Student: How does the starting design sit on its target, a bacterial transcriptional regulator?

Target: MGFFSKLFGSKKSESKNEQVEPTHYNDYLIYPEAKQEGGQFRIAGRICKEINGELKTHHFIRSDLLSSRHDAETFMIKKSEMFIDQMGEKMFD

Starting minibinder: SRYLREFMRFNEHYADPEVVEKARRVVRRNRRRVLRRVKRFVRRYENADLSVDKLRLKAQRFAERLVKELQ

The two are predicted to dock like this:
Amino acid sequence: MGFFSKLFGSKKSESKNEQVEPTHYNDYLIYPEAKQEGGQFRIAGRICKEINGELKTHHFIRSDLLSSRHDAETFMIKKSEMFIDQMGEKMFD
Amino acid sequence: SRYLREFMRFNEHYADPEVVEKARRVVRRNRRRVLRRVKRFVRRYENADLSVDKLRLKAQRFAERLVKELQ
Repeated sequence: MGFFSKLFGSKKSESKNEQVEPTHYNDYLIYPEAKQEGGQFRIAGRICKEINGELKTHHFIRSDLLSSRHDAETFMIKKSEMFIDQMGEKMFD
Repeated sequence: SRYLREFMRFNEHYADPEVVEKARRVVRRNRRRVLRRVKRFVRRYENADLSVDKLRLKAQRFAERLVKELQ
């Protein structure tokens, strides 16, 4: 119906979850996948949880750009942990 | 569904907690102005030929500017 609702959960469920060892946090799996944009790296990745036998994925992305992939992925993990604490399973709605 | 409710739900998913709290305060204190700006943003982009990923980033930037300007 509304414009902002179109920006949720439309991503393909075919993401490759097996490439990188995730960080484990409170039954969630955090996959830092910083995206290179020119000479900088965007904070991005996936937060996953198995709910009722189904693997749910939230595509985590922020507007921040950092000069180091390591820093972007470190911050992604920290922000994801905070996001998990605050949002819980609502992130998959 | 209401523009401001959807705007805040979006921020809850795609903005840091600090930005979300500022946005709540800005919406509460500037409801009519924020509504006008959100409606204008939506009208500009609702039929734009852009990917969901690009639209999401534009909405994130919009929210950040709005909060910065009206906080």

Tutor: Binder helices 1, 3 and 4 gather around a hydrophobic stretch of the target: F3, F4, L7 and F8. Helix 4 also runs along target I61 and S63, while binder D16, in a loop, forms salt bridges with target R62 and K79. Every structure and binding effect we discuss is computed rather than measured.

Student: What does R56P+R61Q do to the binder?

Tutor: Predicted affinity falls. In helix 4, R56 hydrogen-bonds to the backbone of target L7, and R61 lies near target R42. The mutant cannot be placed reliably. Proline may disrupt the helix, but the two effects cannot be separated.

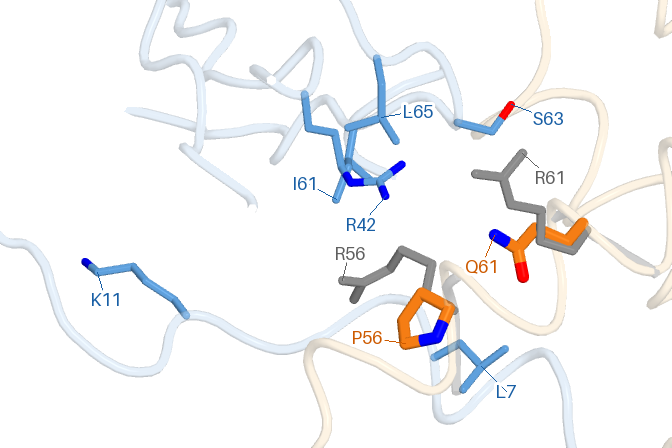
R56P+R61Q near target L7, R42 and I61, with old side chains gray, new ones orange and target residues blue. Each close-up shows one of several predicted models, with close polar atoms joined by dashes; the text goes by what most predictions agree on, which may be fewer bonds.

Student: And L55Q?

Tutor: It is expected to be a weaker binder. L55, in helix 4, rests against target F3 and L7, and a polar amide probably suits those greasy neighbors poorly. The mutant's position is uncertain.

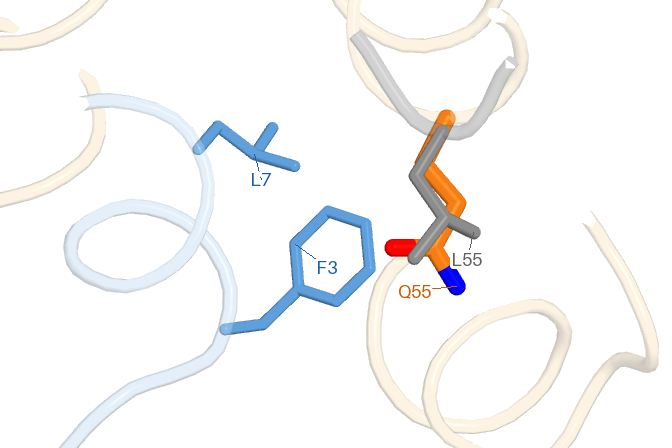
L55Q beside target F3 and L7.

Student: How does E6Q fare?

Tutor: Predicted affinity is essentially unchanged, so the parent sequence stays. Either side chain leans from helix 1 onto target F4, suggesting that the negative charge matters little here.

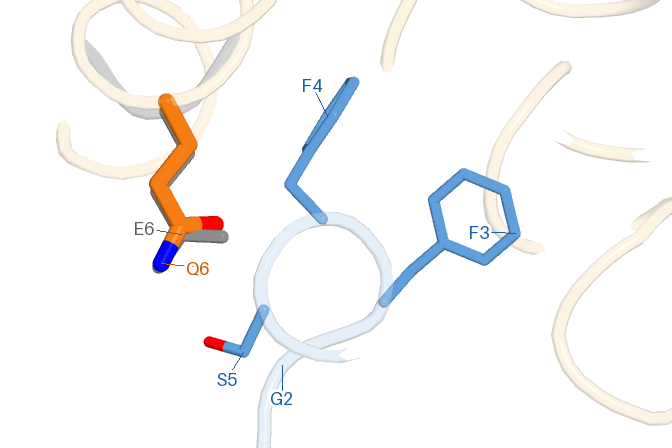
E6Q beside target F3 and F4.

Student: What about R61E?

Tutor: Predicted affinity falls. Reversing the charge might seem helpful beside the target's positive R42, but the glutamate finds no lasting partner. Binder H13 also loses its backbone hydrogen bond to target R62, though binder Y14 gains one. The contacts give no clear cause.

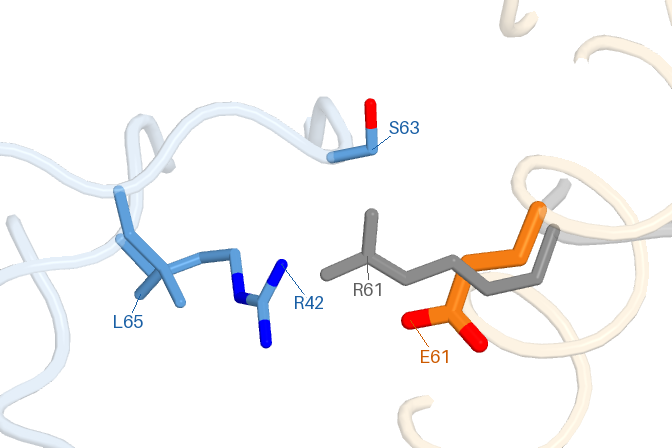
R61E near target R42 and S63.

Student: What happens with H13N?

Tutor: A much weaker binder is expected. H13, in helix 1, nestles among target F8, H58, M87 and M91, and its backbone hydrogen-bonds to target R62. Asparagine is probably too small to fill the ring's place, and no dependable binding arrangement emerges.

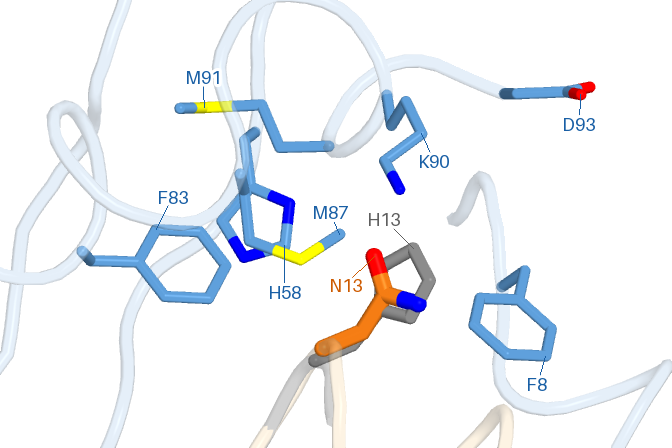
H13N among target F8, H58, M87 and M91.

Student: And F10R?

Tutor: Predicted affinity falls sharply. F10, in helix 1, covers target F4 and L7. Burying a charge there is likely costly, although the mutant's placement is too uncertain to read new contacts.

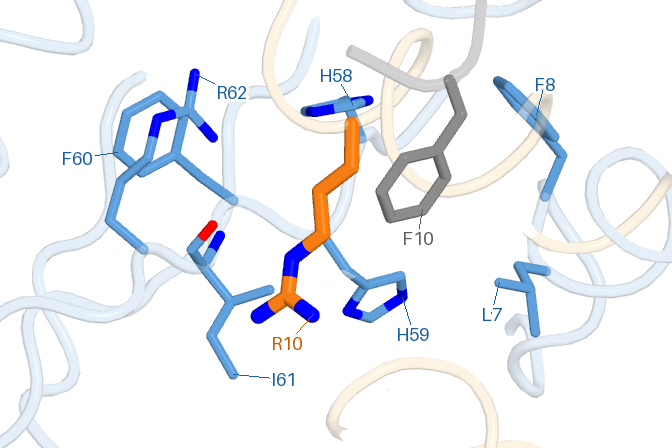
F10R overlaid on the parent's pose, near target L7, F8 and I61.

Student: How about E6I+F10I?

Tutor: This mutant is expected to be a weaker binder. I6 still touches target F4, while I10 meets target L7 and F8 instead of F4 and L7. Binder F7 loses target F4, and binder H13 loses target M87. Helix 1 may sit less well, but neither replacement can be singled out.

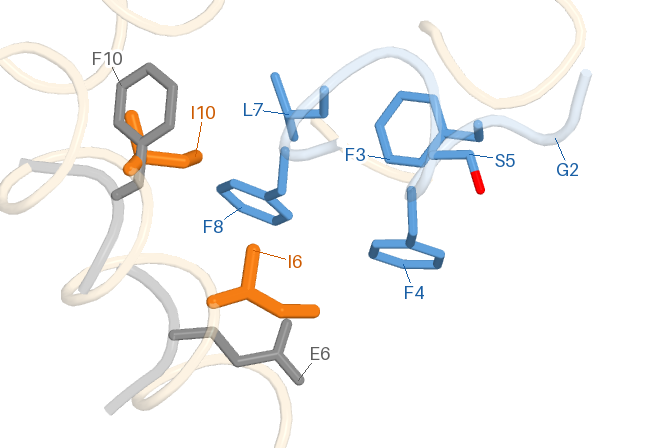
E6I+F10I beside target F4, L7 and F8.

Student: What does E6W+A15Q give?

Tutor: Predicted affinity rises, and this becomes the parent sequence. Where E6 meets only target F4, W6 spans F3, F4 and F8. Binder R2 and Y3 take over from F7 and F10 against target F4. Loop position 15 only grazes target R62, before and after. A broad ring among phenylalanines is a plausible explanation, though neither replacement is tested alone.

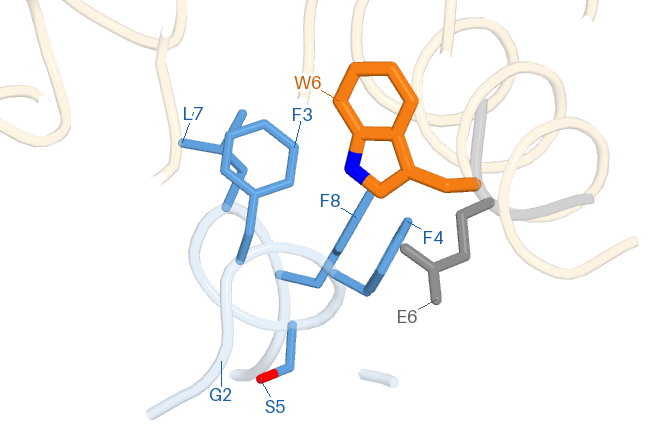
E6W among target F3, F4 and F8.

Student: And E46L+R56K?

Tutor: Predicted affinity falls steeply. In the current parent, E46 in helix 3 touches target F3, and R56 lies against target I61. With no trustworthy placement for the mutant, the contacts cannot say which replacement matters.

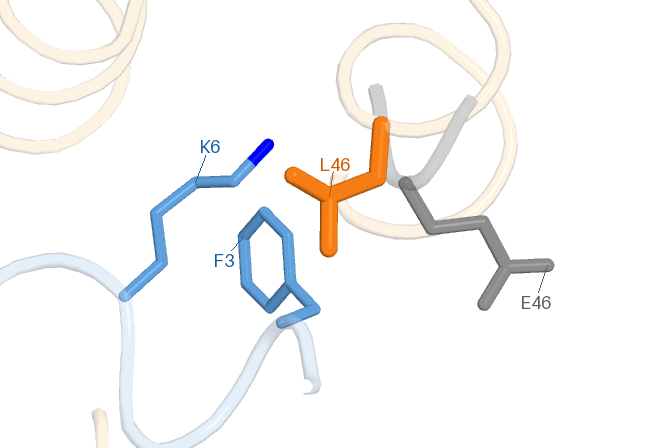
E46L overlaid on the parent's pose, beside target F3 and K6.

Student: What about R56L?

Tutor: A stronger binder is expected, and L56 joins the parent sequence. Leucine keeps the contact with target I61, probably offering that hydrophobic side chain a similar surface without bringing a charge along.

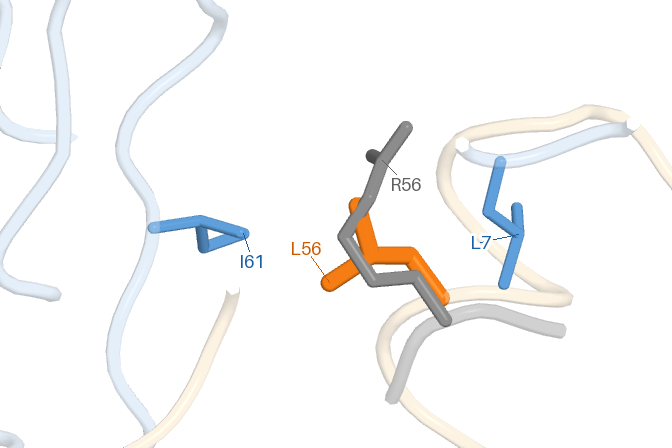
R56L beside target L7 and I61.

Student: How does Q15M do?

Tutor: Predicted affinity falls. Both side chains merely brush target R62, so the local contacts do not explain it. Elsewhere, binder Y14 and L57 lose touch with target I61, hinting that this loop influences how the helices sit.

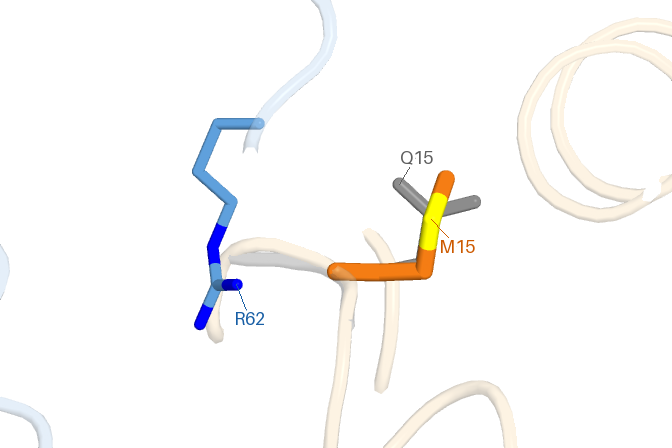
Q15M near target R62.

Student: And Q60G?

Tutor: It is expected to be a far weaker binder. Q60, in helix 4, hydrogen-bonds to the backbone of target I61 and rests on target R62. Glycine gives up both, only skimming target S63, and may also loosen the helix.

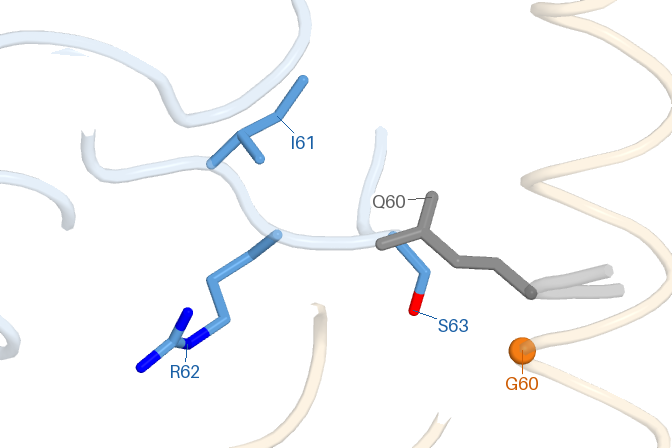
Q60G beside target I61, R62 and S63.

Student: What comes of Y14M?

Tutor: There is a large fall in predicted affinity. Y14, in helix 1, hydrogen-bonds to the backbone of target L7 and fits against target F8, H58 and I61. Methionine makes only glancing contact, suggesting that the site favors tyrosine's combination of ring and hydroxyl.

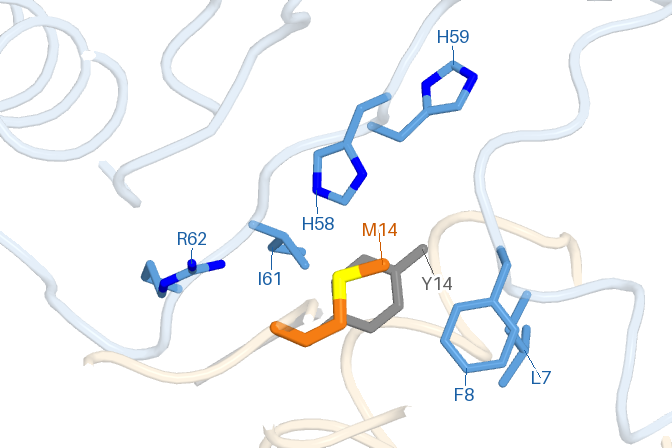
Y14M among target L7, F8, H58 and I61.

Student: What about F10M?

Tutor: Predicted affinity rises, making this the parent sequence. F10 by now touches only target L7, whereas M10 reaches both L7 and F8, perhaps because it is flexible as well as hydrophobic. Binder Q60 shifts its hydrogen bond to target S63, and binder R61 gains a salt bridge with target E37.

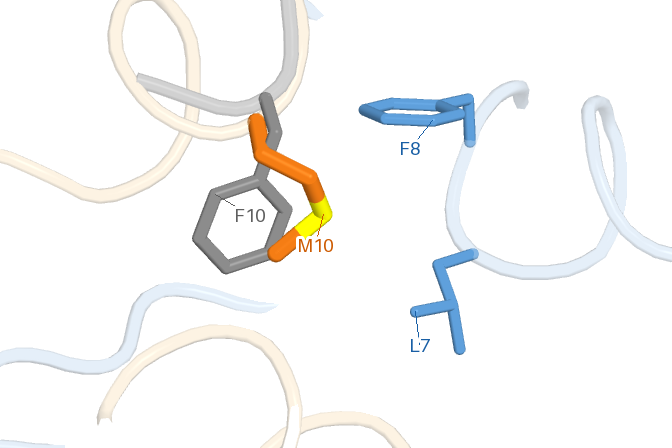
F10M beside target L7 and F8.

Student: And P17E+L55H?

Tutor: Expect a much weaker binder, with no well-defined position on the target. In the parent, P17 in helix 2 touches target Q86, and L55 meets target F3, K6 and L7. As with L55Q, polarity at 55 may be unwelcome, but P17E could contribute too.

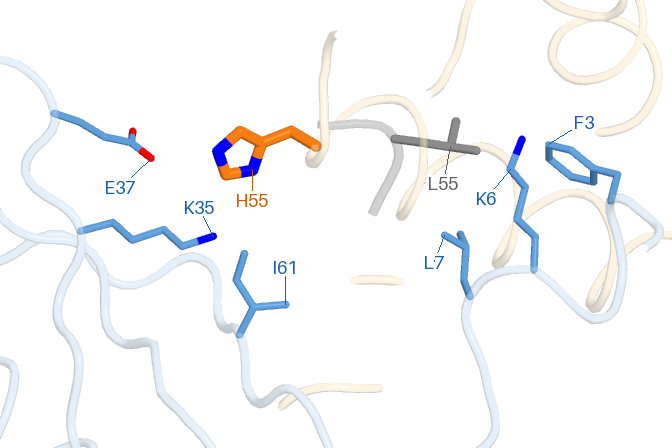
L55H overlaid on the parent's pose, near target F3, K6 and L7.

Student: How does M10L compare?

Tutor: Predicted affinity falls. Leucine keeps target F8 but loses L7, and binder Q60 loses its hydrogen bond to target S63. Hydrophobicity alone seems insufficient at position 10, where methionine's unbranched chain may fit better.

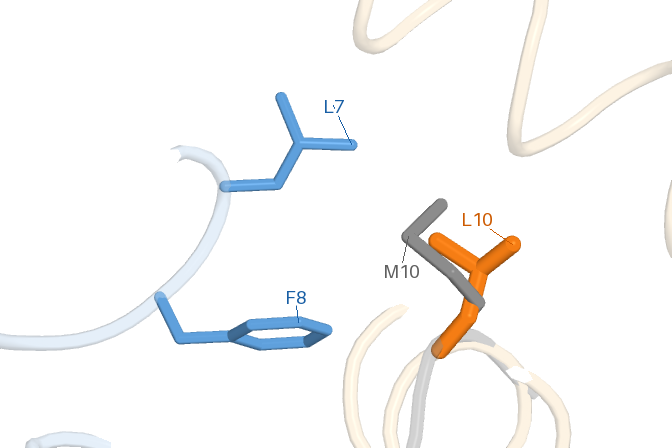
M10L beside target L7 and F8.

Student: What does H13N+L57A do?

Tutor: Predicted affinity falls a long way. N13 retains target F8 and H58 but loses M87, M91 and the backbone bond to R62. In helix 4, L57 covers target R42 and I61, whereas alanine scarcely reaches I61. Binder R61's salt bridge also disappears. H13N is unfavorable alone in an earlier parent, so the share due to L57A is unclear.

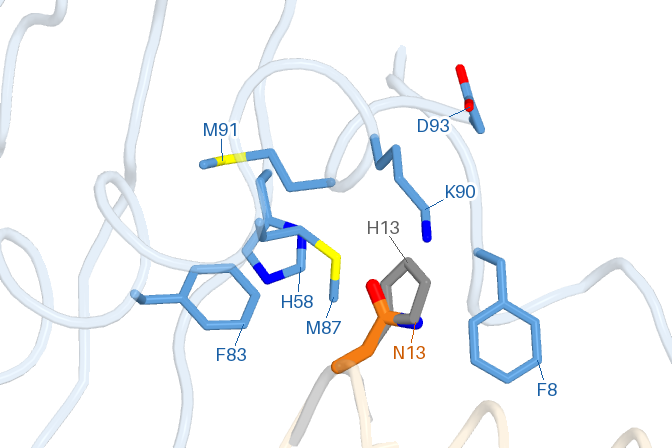
H13N among target F8, H58, M87 and M91.

Student: And L56G+Q60R?

Tutor: The mutant is expected to be a far weaker binder. It removes both the leucine lying against target L7 and I61 and the glutamine bonded to target S63. Glycine may leave a gap, and arginine may be repelled by target R62, but the mutant's placement is too doubtful to tell.

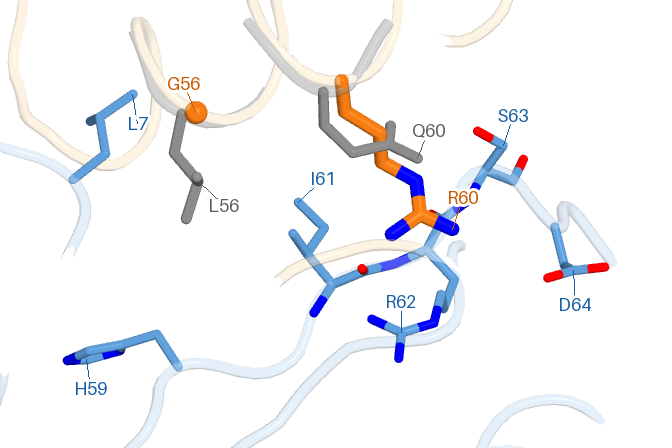
L56G+Q60R overlaid on the parent's pose, near target L7, I61, R62 and S63.

Student: What about R2F+V52F?

Tutor: Predicted affinity rises, and both replacements are kept. In helix 1, F2 meets target F4 as R2 does, now ring against ring. In helix 4, V52 hardly reaches target K6 and L7, while F52 settles against L7, K11 and H59. The larger side chain plausibly fills spare room, though the gain belongs to the pair.

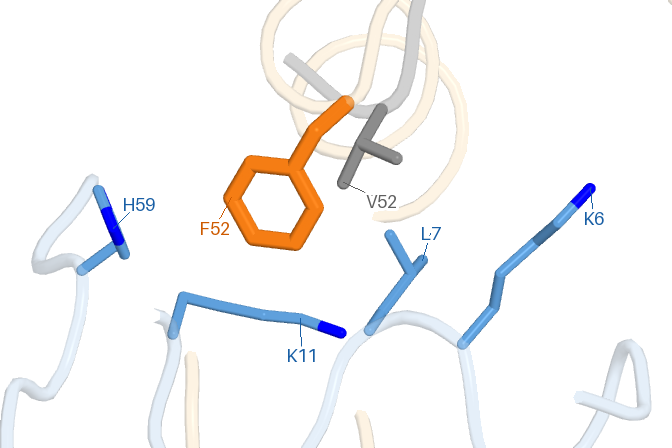
V52F near target K6, L7, K11 and H59.

Student: Which design comes out best overall?

Tutor: That one, carrying R2F+E6W+F10M+A15Q+V52F+R56L. It is expected to be a much stronger binder than the start, and its interface is predicted with confidence.

Final minibinder: SFYLRWFMRMNEHYQDPEVVEKARRVVRRNRRRVLRRVKRFVRRYENADLSFDKLLLKAQRFAERLVKELQ

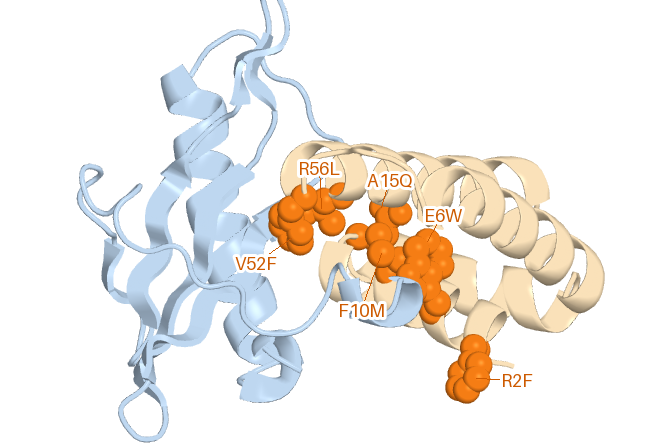
The final complex, with the target pale blue, the binder pale orange and side chains that differ from the start as orange spheres.

Student: So what does this target want from a binder?

Tutor: The predictions favor close hydrophobic cover over target F3, F4, L7, F8 and I61. On the binder, that means methionine at 10 and leucines at 55 and 56. Aromatic rings at 2, 6 and 52 also appear favorable, though each arrives with another replacement.

They also favor binder H13 against target F8, H58, M87 and M91, and binder Y14 and Q60 for their packing and hydrogen bonds. Glutamine does better than methionine at binder position 15. Binder R61 pairs with target E37, and binder D16 with target R62 and K79, although D16 is never varied.

The predictions argue against charge at binder position 10, polar side chains at 55, and giving up the rings at 13 and 14. Glycine at 60 is unfavorable, and glycine or proline at 56 is suspect. Reversing the charge at 61 also lowers predicted affinity, so a nearby like charge is not enough reason to replace a residue.